A binder for this site on HypA, a hydrogenase maturation factor from Asgard archaea, had to satisfy two kinds of chemistry at once: the exposed edge of a β-strand, whose backbone needed hydrogen-bond partners, and adjoining helices and loops in which nonpolar side chains lay among charged ones.

Target sequence: MVTSLHEFSAACSIVETVVEAARSHDVKRVKAVNIEVGEFTFLLPEQLRFNFEIASQKTIAEGAELNIRMVKGRLICRDCGHEGEAQSPDEALGPAAMFAPMKCTKCGSSATTITGGKEFLIADIEAEVAAPVEKQRPKPKPH

Starting sequence of the 87-residue minibinder: NTETIRFELERKLKIPPAELLKRRIEVFLEAVEEAKKNGMSNEKIKEKMENRTDFLRRNFGDDPEVTEELLESLIELMIERVYEIMQ

All structures and binding outcomes described here were computed, and none was tested by experiment. In the starting model, the binder's N-terminal segment paired with the target backbone from Phe120 to Ala131. Its first helix crossed target His6, Phe42 and Phe99, and its second reached the target stretch from Ser110 to Ile114. At each step, a script made changes to the template, meaning the best design so far.

The first step, Glu10Phe/Lys14Leu, replaced a glutamate whose backbone paired with target Ile122 and Ala123 and a lysine that grazed target Phe120. Predicted affinity was lower, and the template was kept. Phe10 preserved the pairing and leaned on target Ala123, while Leu14 found no lasting partner. Both nonpolar side chains probably remained too exposed to repay the loss of two well-solvated charges.

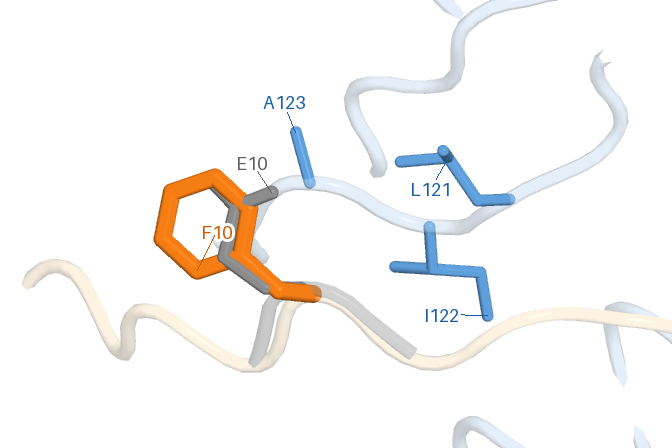
Glu10Phe is shown beside target Leu121, Ile122 and Ala123, with the old side chain gray, the new one orange and target residues blue. In every panel, a dashed line is a polar contact in that particular model; the discussion ignores those that don't recur across predictions.

Glu19Thr/Leu20Phe altered first-helix residues that rested against target His6 and Thr41, respectively. The pair was predicted to impair binding and was dropped. Both contacts survived and Phe20 also reached target Phe40, but binder Ala35 lost target Phe99. The larger ring may have shifted the helix, although its effect was not separated from that of the threonine.

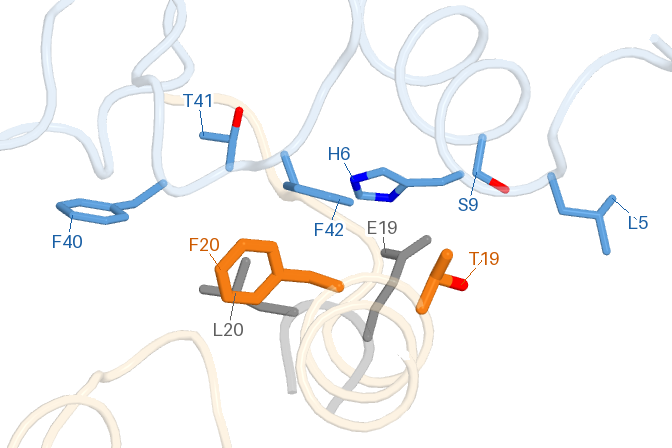
Leu20Phe and Glu19Thr are shown with target His6, Phe40, Thr41 and Phe42.

In Glu8Arg/Glu19Leu, the former glutamate had only brushed target Ala123 and Asp124, and the latter lay against target His6. This design was superior by the score and became the template. Arg8 remained marginal, whereas Leu19 met target Leu5. Binder Arg23 gained a salt bridge to target Glu7 and a hydrogen bond to the target Phe42 backbone, and binder Thr4 bonded to target Lys31. Contact between the two leucines plausibly seated the helix better, though Arg8 may have contributed.

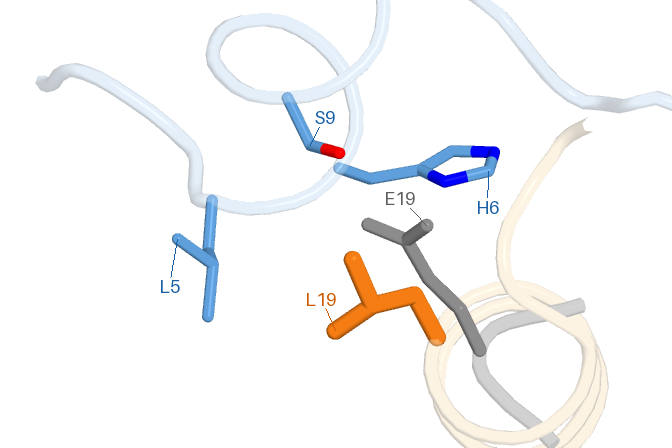
Glu19Leu is shown with target Leu5, His6 and Ser9.

The next step was Arg11His/Val27Leu. Arg11 had lain along target Thr17 and formed a salt bridge with target Glu20, and Val27 had touched target Phe42. Predicted affinity fell, so the template stood. His11 retained Thr17 without the salt bridge, and Leu27 added target Met98. Either a poorly fitting imidazole or extra bulk beneath the helix could have been responsible.

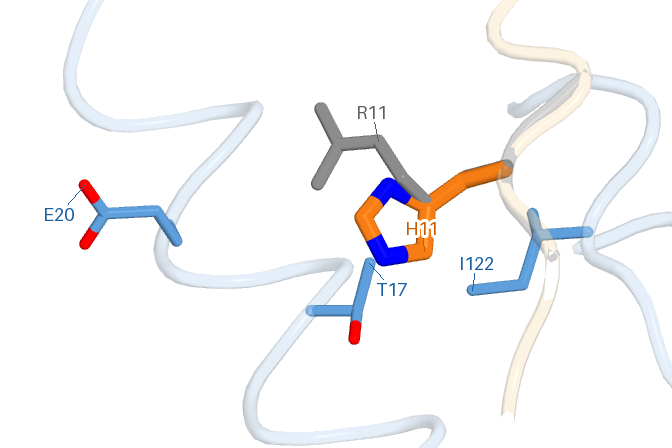
Arg11His is shown with target Thr17, Glu20 and Ile122.

Leu19Glu/Lys48Ile exchanged the leucine adjoining target Leu5 and a second-helix lysine that lay on target Phe99, near the like charge of target Lys103. The result was inferior by the score and was set aside. Ile48 still touched Phe99, but Glu19 merely skimmed target His6 and Ser9, and binder Lys44 now approached Lys103. Losing the leucine contact probably outweighed any relief of repulsion.

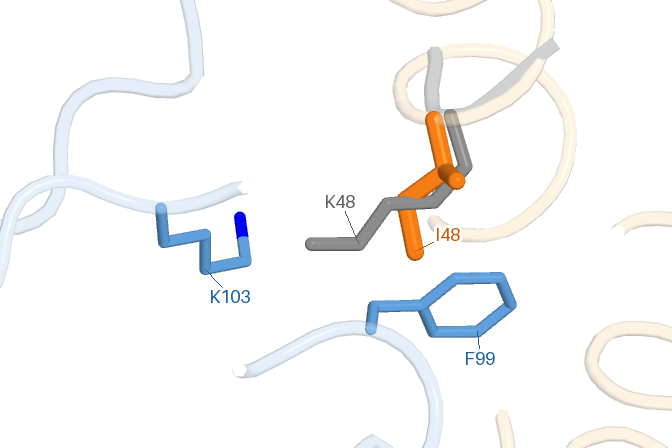
Lys48Ile is shown with target Phe99 and Lys103.

Arg24Gln/Lys48Tyr changed the same lysine, along with an arginine that contacted target Phe42 and bonded to the backbone of target Phe40. Together they were predicted to improve binding, and both entered the template. Gln24 kept only the Phe42 contact. Tyr48 lay against target Phe99, Lys103 and Ser110 and hydrogen-bonded to Lys103. A neutral ring with a hydroxyl seemed well suited to this partly aromatic, partly cationic patch, although neither change was tested alone.

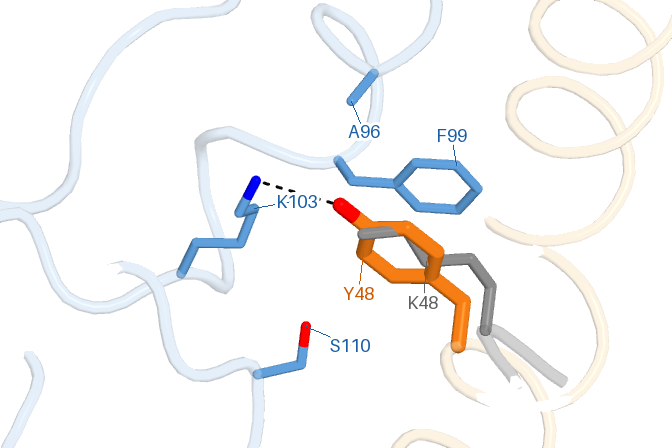
Lys48Tyr is shown with target Ala96, Phe99, Lys103 and Ser110.

Leu19Glu/Asn51Asp then replaced the binder's partners for target Leu5 and Ser110. With predicted affinity lower, neither change was retained. Asp51 stayed against Ser110, while Glu19 traded Leu5 for a hydrogen bond to target Ser9. An exposed polar bond was apparently a poor substitute for nonpolar burial, though the new charge at position 51 may also have mattered.

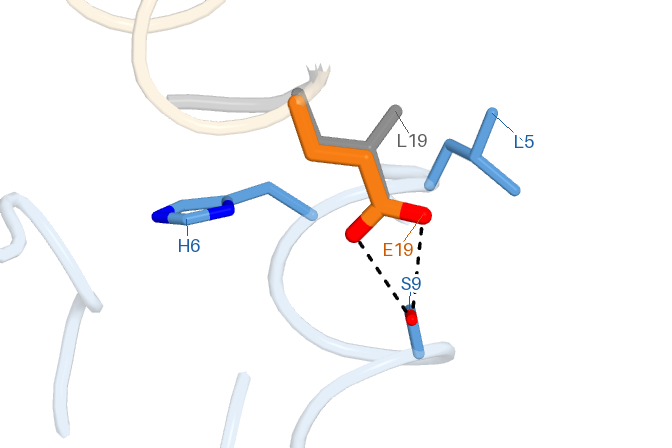
Leu19Glu is shown with target Leu5, His6 and Ser9.

Lys12Asn/Asn42Asp involved a lysine at the fringe of target Phe120 and Leu121 and an asparagine with no persistent target contact. Predicted binding was essentially unchanged, and the template remained. The new residues were just as peripheral, which probably explained the tolerance.

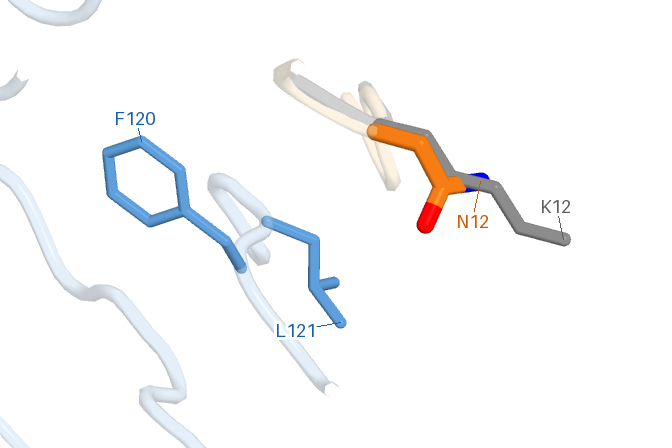
Lys12Asn is shown with target Phe120 and Leu121.

In Thr4Asn/Leu13Phe, the threonine had hydrogen-bonded to target Lys31, and the leucine had nestled among target Ile14, Thr17, Phe120 and Ile122. Predicted affinity was far lower, and the design was discarded. Asn4 lost the hydrogen bond, Phe13 spread onto target Ser13 and Leu121, and binder Phe7 lost target Val129. The ring may have been too large for the pocket, disturbing the strand even as it touched more residues.

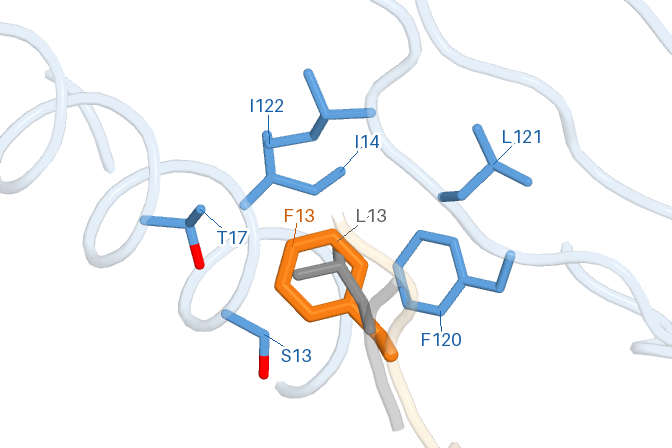
Leu13Phe is shown with target Ser13, Ile14, Thr17, Phe120, Leu121 and Ile122.

Arg11Glu/Glu34Asp reversed the charge that paired with target Glu20 and shortened a side chain touching target Met98. The design was about level with the template by the score and did not replace it. Glu11 lost the salt bridge but kept target Thr17 and its backbone bond to target Ile122, and Asp34 still met Met98. The salt bridge therefore appeared dispensable.

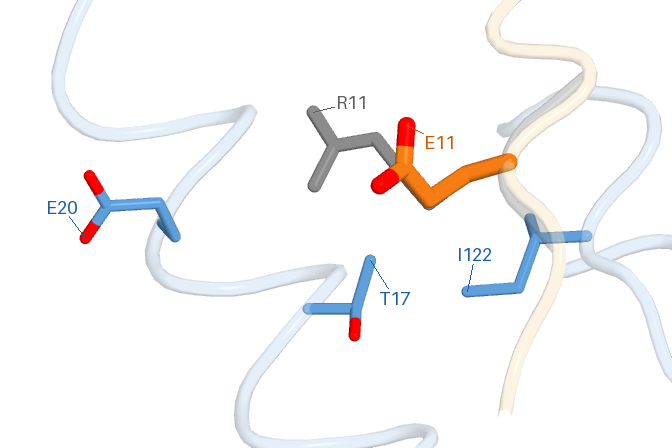
Arg11Glu is shown with target Thr17, Glu20 and Ile122.

Phe7Arg/Arg23Leu followed. Phe7 had sat among target His25, Val27, Ile125, Ala127 and Val129, while Arg23 had engaged target Ser4, His6, Glu7 and Phe42. The combination was predicted to impair binding severely and was rejected. Arg7 kept its backbone pairing, but its side chain reached only His25, and Leu23 retained only His6. Placing a charge in a nonpolar groove and dismantling a polar network were both likely costs.

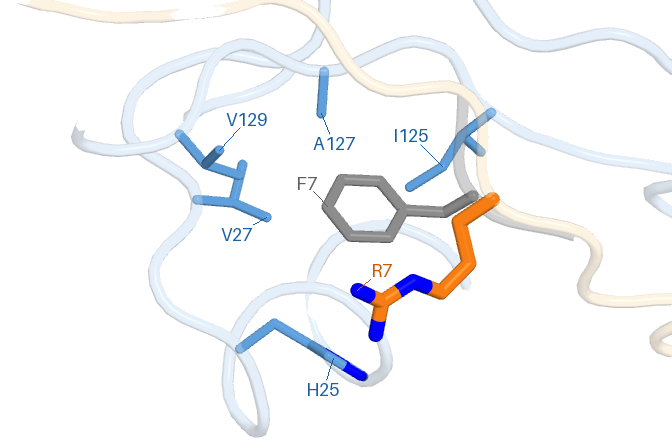
Phe7Arg is shown with target His25, Val27, Ile125, Ala127 and Val129.

Lys14Val/Ala31Ile replaced the lysine bordering target Phe120 and an alanine facing target Met98 and Phe99. The variant proved inferior by the score and was not kept. Both new residues had the same partners as before, although binder Arg6 lost its salt bridge to target Glu126. Crowding by the branched isoleucine was possible, but the local contacts offered no clear explanation.

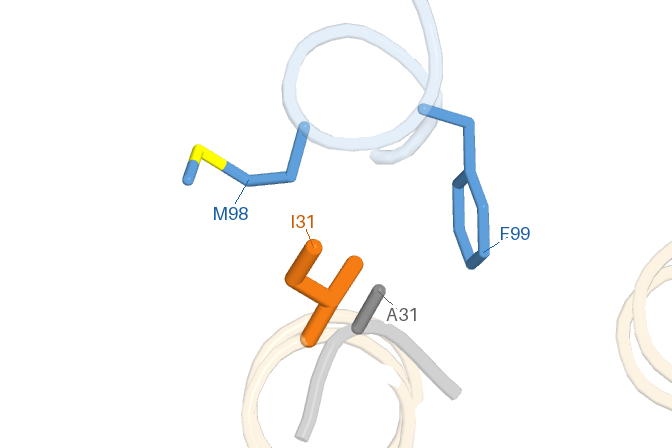
Ala31Ile is shown with target Met98 and Phe99.

Leu13Phe/Asn51Lys changed the leucine lodged between target Ile14 and Phe120 and the asparagine beside target Ser110. Predicted affinity dropped sharply, leaving the template in place. Lys51 still touched Ser110, whereas Phe13 gained target Ser13 and lost Ile14. Two large losses with different accompanying changes suggested that phenylalanine fitted this pocket poorly.

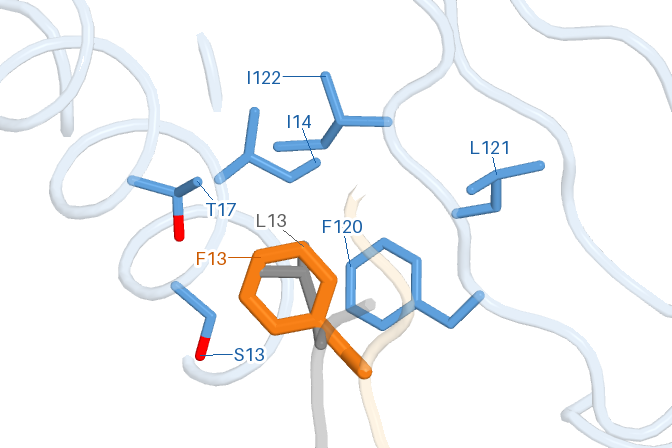
Leu13Phe is shown among target Ser13, Ile14, Thr17, Phe120 and Ile122.

In Ala35Met/Arg58Tyr, the alanine had touched target Phe99, and the arginine had bonded to the target Thr112 backbone while lying against the like-charged target Arg78. These changes were predicted to impair binding and were abandoned. Tyr58 stayed beside Arg78 without the hydrogen bond. Met35 had no stable partner, binder Ala31 and Glu34 lost target Met98, and binder Val32 lost Phe99, suggesting that the longer side chain displaced this target loop.

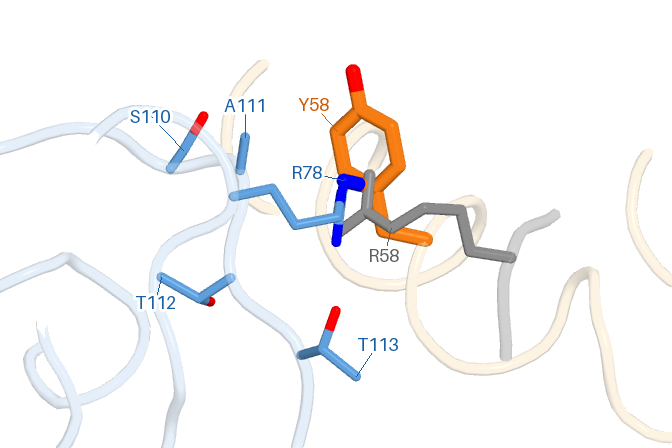
Arg58Tyr is shown with target Arg78 and Ser110 through Thr113.

Leu9Lys/Arg11Asp altered a leucine that covered target Ala21 and Ile125 and the arginine spanning target Thr17 and Glu20. The design was far inferior by the score and went no further. Backbone pairing persisted, but Lys9 lost Ile125, Asp11 lost both side-chain partners, and binder Phe7 withdrew from target Val27, Ala127 and Val129. The new charges probably loosened the nonpolar seam between the target's helix and strand.

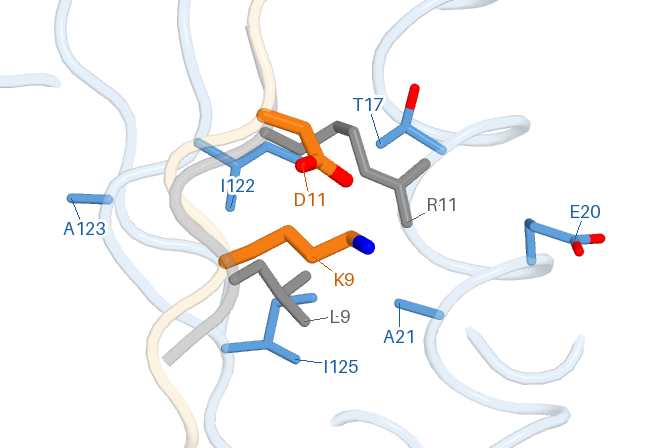
Leu9Lys and Arg11Asp are shown with target Thr17, Glu20, Ala21 and Ile125.

Arg6His/Phe7Leu replaced an arginine salt-bridged to target Asp124 and Glu126 and the phenylalanine occupying the groove beside target Ile125. Predicted affinity scarcely moved, and the template was retained. His6 hydrogen-bonded to Asp124, Leu7 contacted target His25 and Ile125, and binder Ile5 gained side-chain contact with target Ala127. A smaller nonpolar residue apparently sufficed at position 7, perhaps with help from its neighbors.

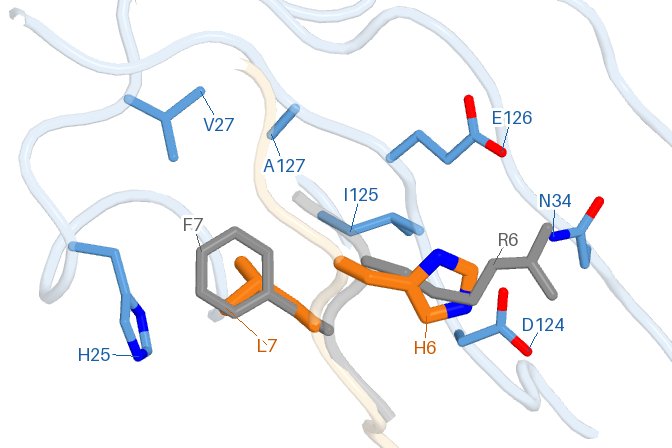
Phe7Leu and Arg6His are shown with target His25, Asp124, Ile125 and Glu126.

Leu19Met/Arg58Tyr exchanged the leucine against target Leu5 and the arginine bonded to the target Thr112 backbone. Predicted affinity was lower, and the changes were not adopted. Met19 settled on target His6 and Ser9 instead of Leu5, and Tyr58 again touched target Arg78 without the backbone bond. Either loss could have accounted for the result, and hydrophobicity alone did not seem to secure the Leu5 contact.

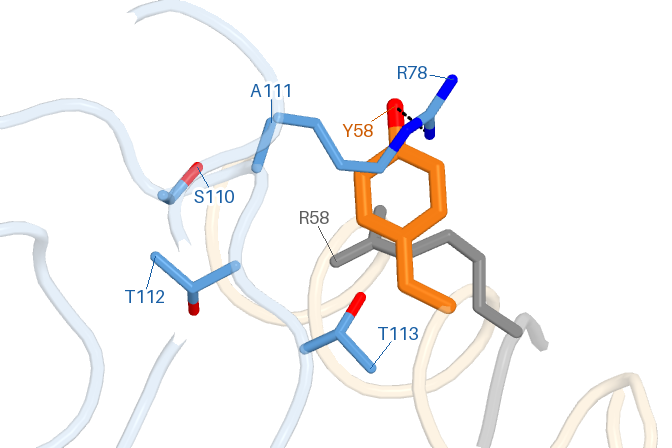
Arg58Tyr is shown beside target Arg78, Ala111 and Thr112.

The best design overall was the template from the sixth step, carrying Glu8Arg/Glu19Leu/Arg24Gln/Lys48Tyr. Its interface was modelled with confidence, and its predicted binding was far better than that of the starting design.

Final sequence: NTETIRFRLERKLKIPPALLLKRQIEVFLEAVEEAKKNGMSNEKIKEYMENRTDFLRRNFGDDPEVTEELLESLIELMIERVYEIMQ

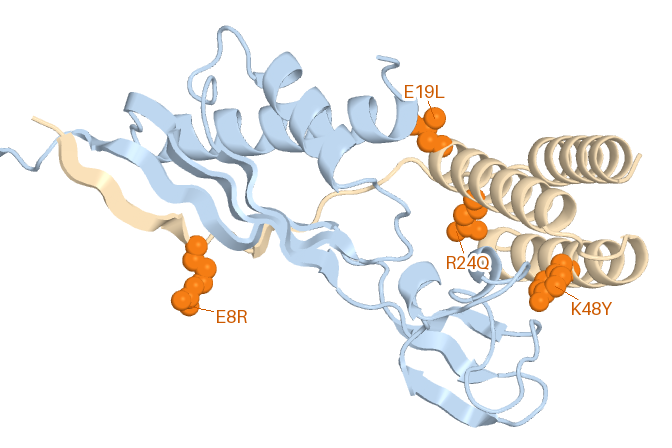
The final complex is shown with the target pale blue, the binder pale orange and the side chains that differ from the start as orange spheres.

Because changes came in pairs, preferences at single positions remained inferences. The predictions favored a binder strand paired along the target's exposed edge, with nonpolar side chains filling the adjacent groove: phenylalanine or leucine at position 7 and leucine at positions 9 and 13. On the binder's first helix, they favored Leu19 against target Leu5, Arg23 bonding to target Ser4, Glu7 and Phe42, and small residues at positions 31 and 35 opposite target Met98 and Phe99. On the second helix, they favored Tyr48 between target Phe99 and Lys103, and Arg58 reaching the target Thr112 backbone despite a nearby positive charge.

Binder positions 12 and 42 tolerated polar replacements, and the salt bridges from positions 6 and 11 appeared optional. The predictions argued against charge at binder positions 7, 9 and 19, phenylalanine at 13, nonpolar residues at the peripheral positions 10 and 14, and extra bulk along the first helix's contact face. Touching more of the target did not by itself raise predicted affinity, which was highest when each side chain matched the size and polarity of its patch.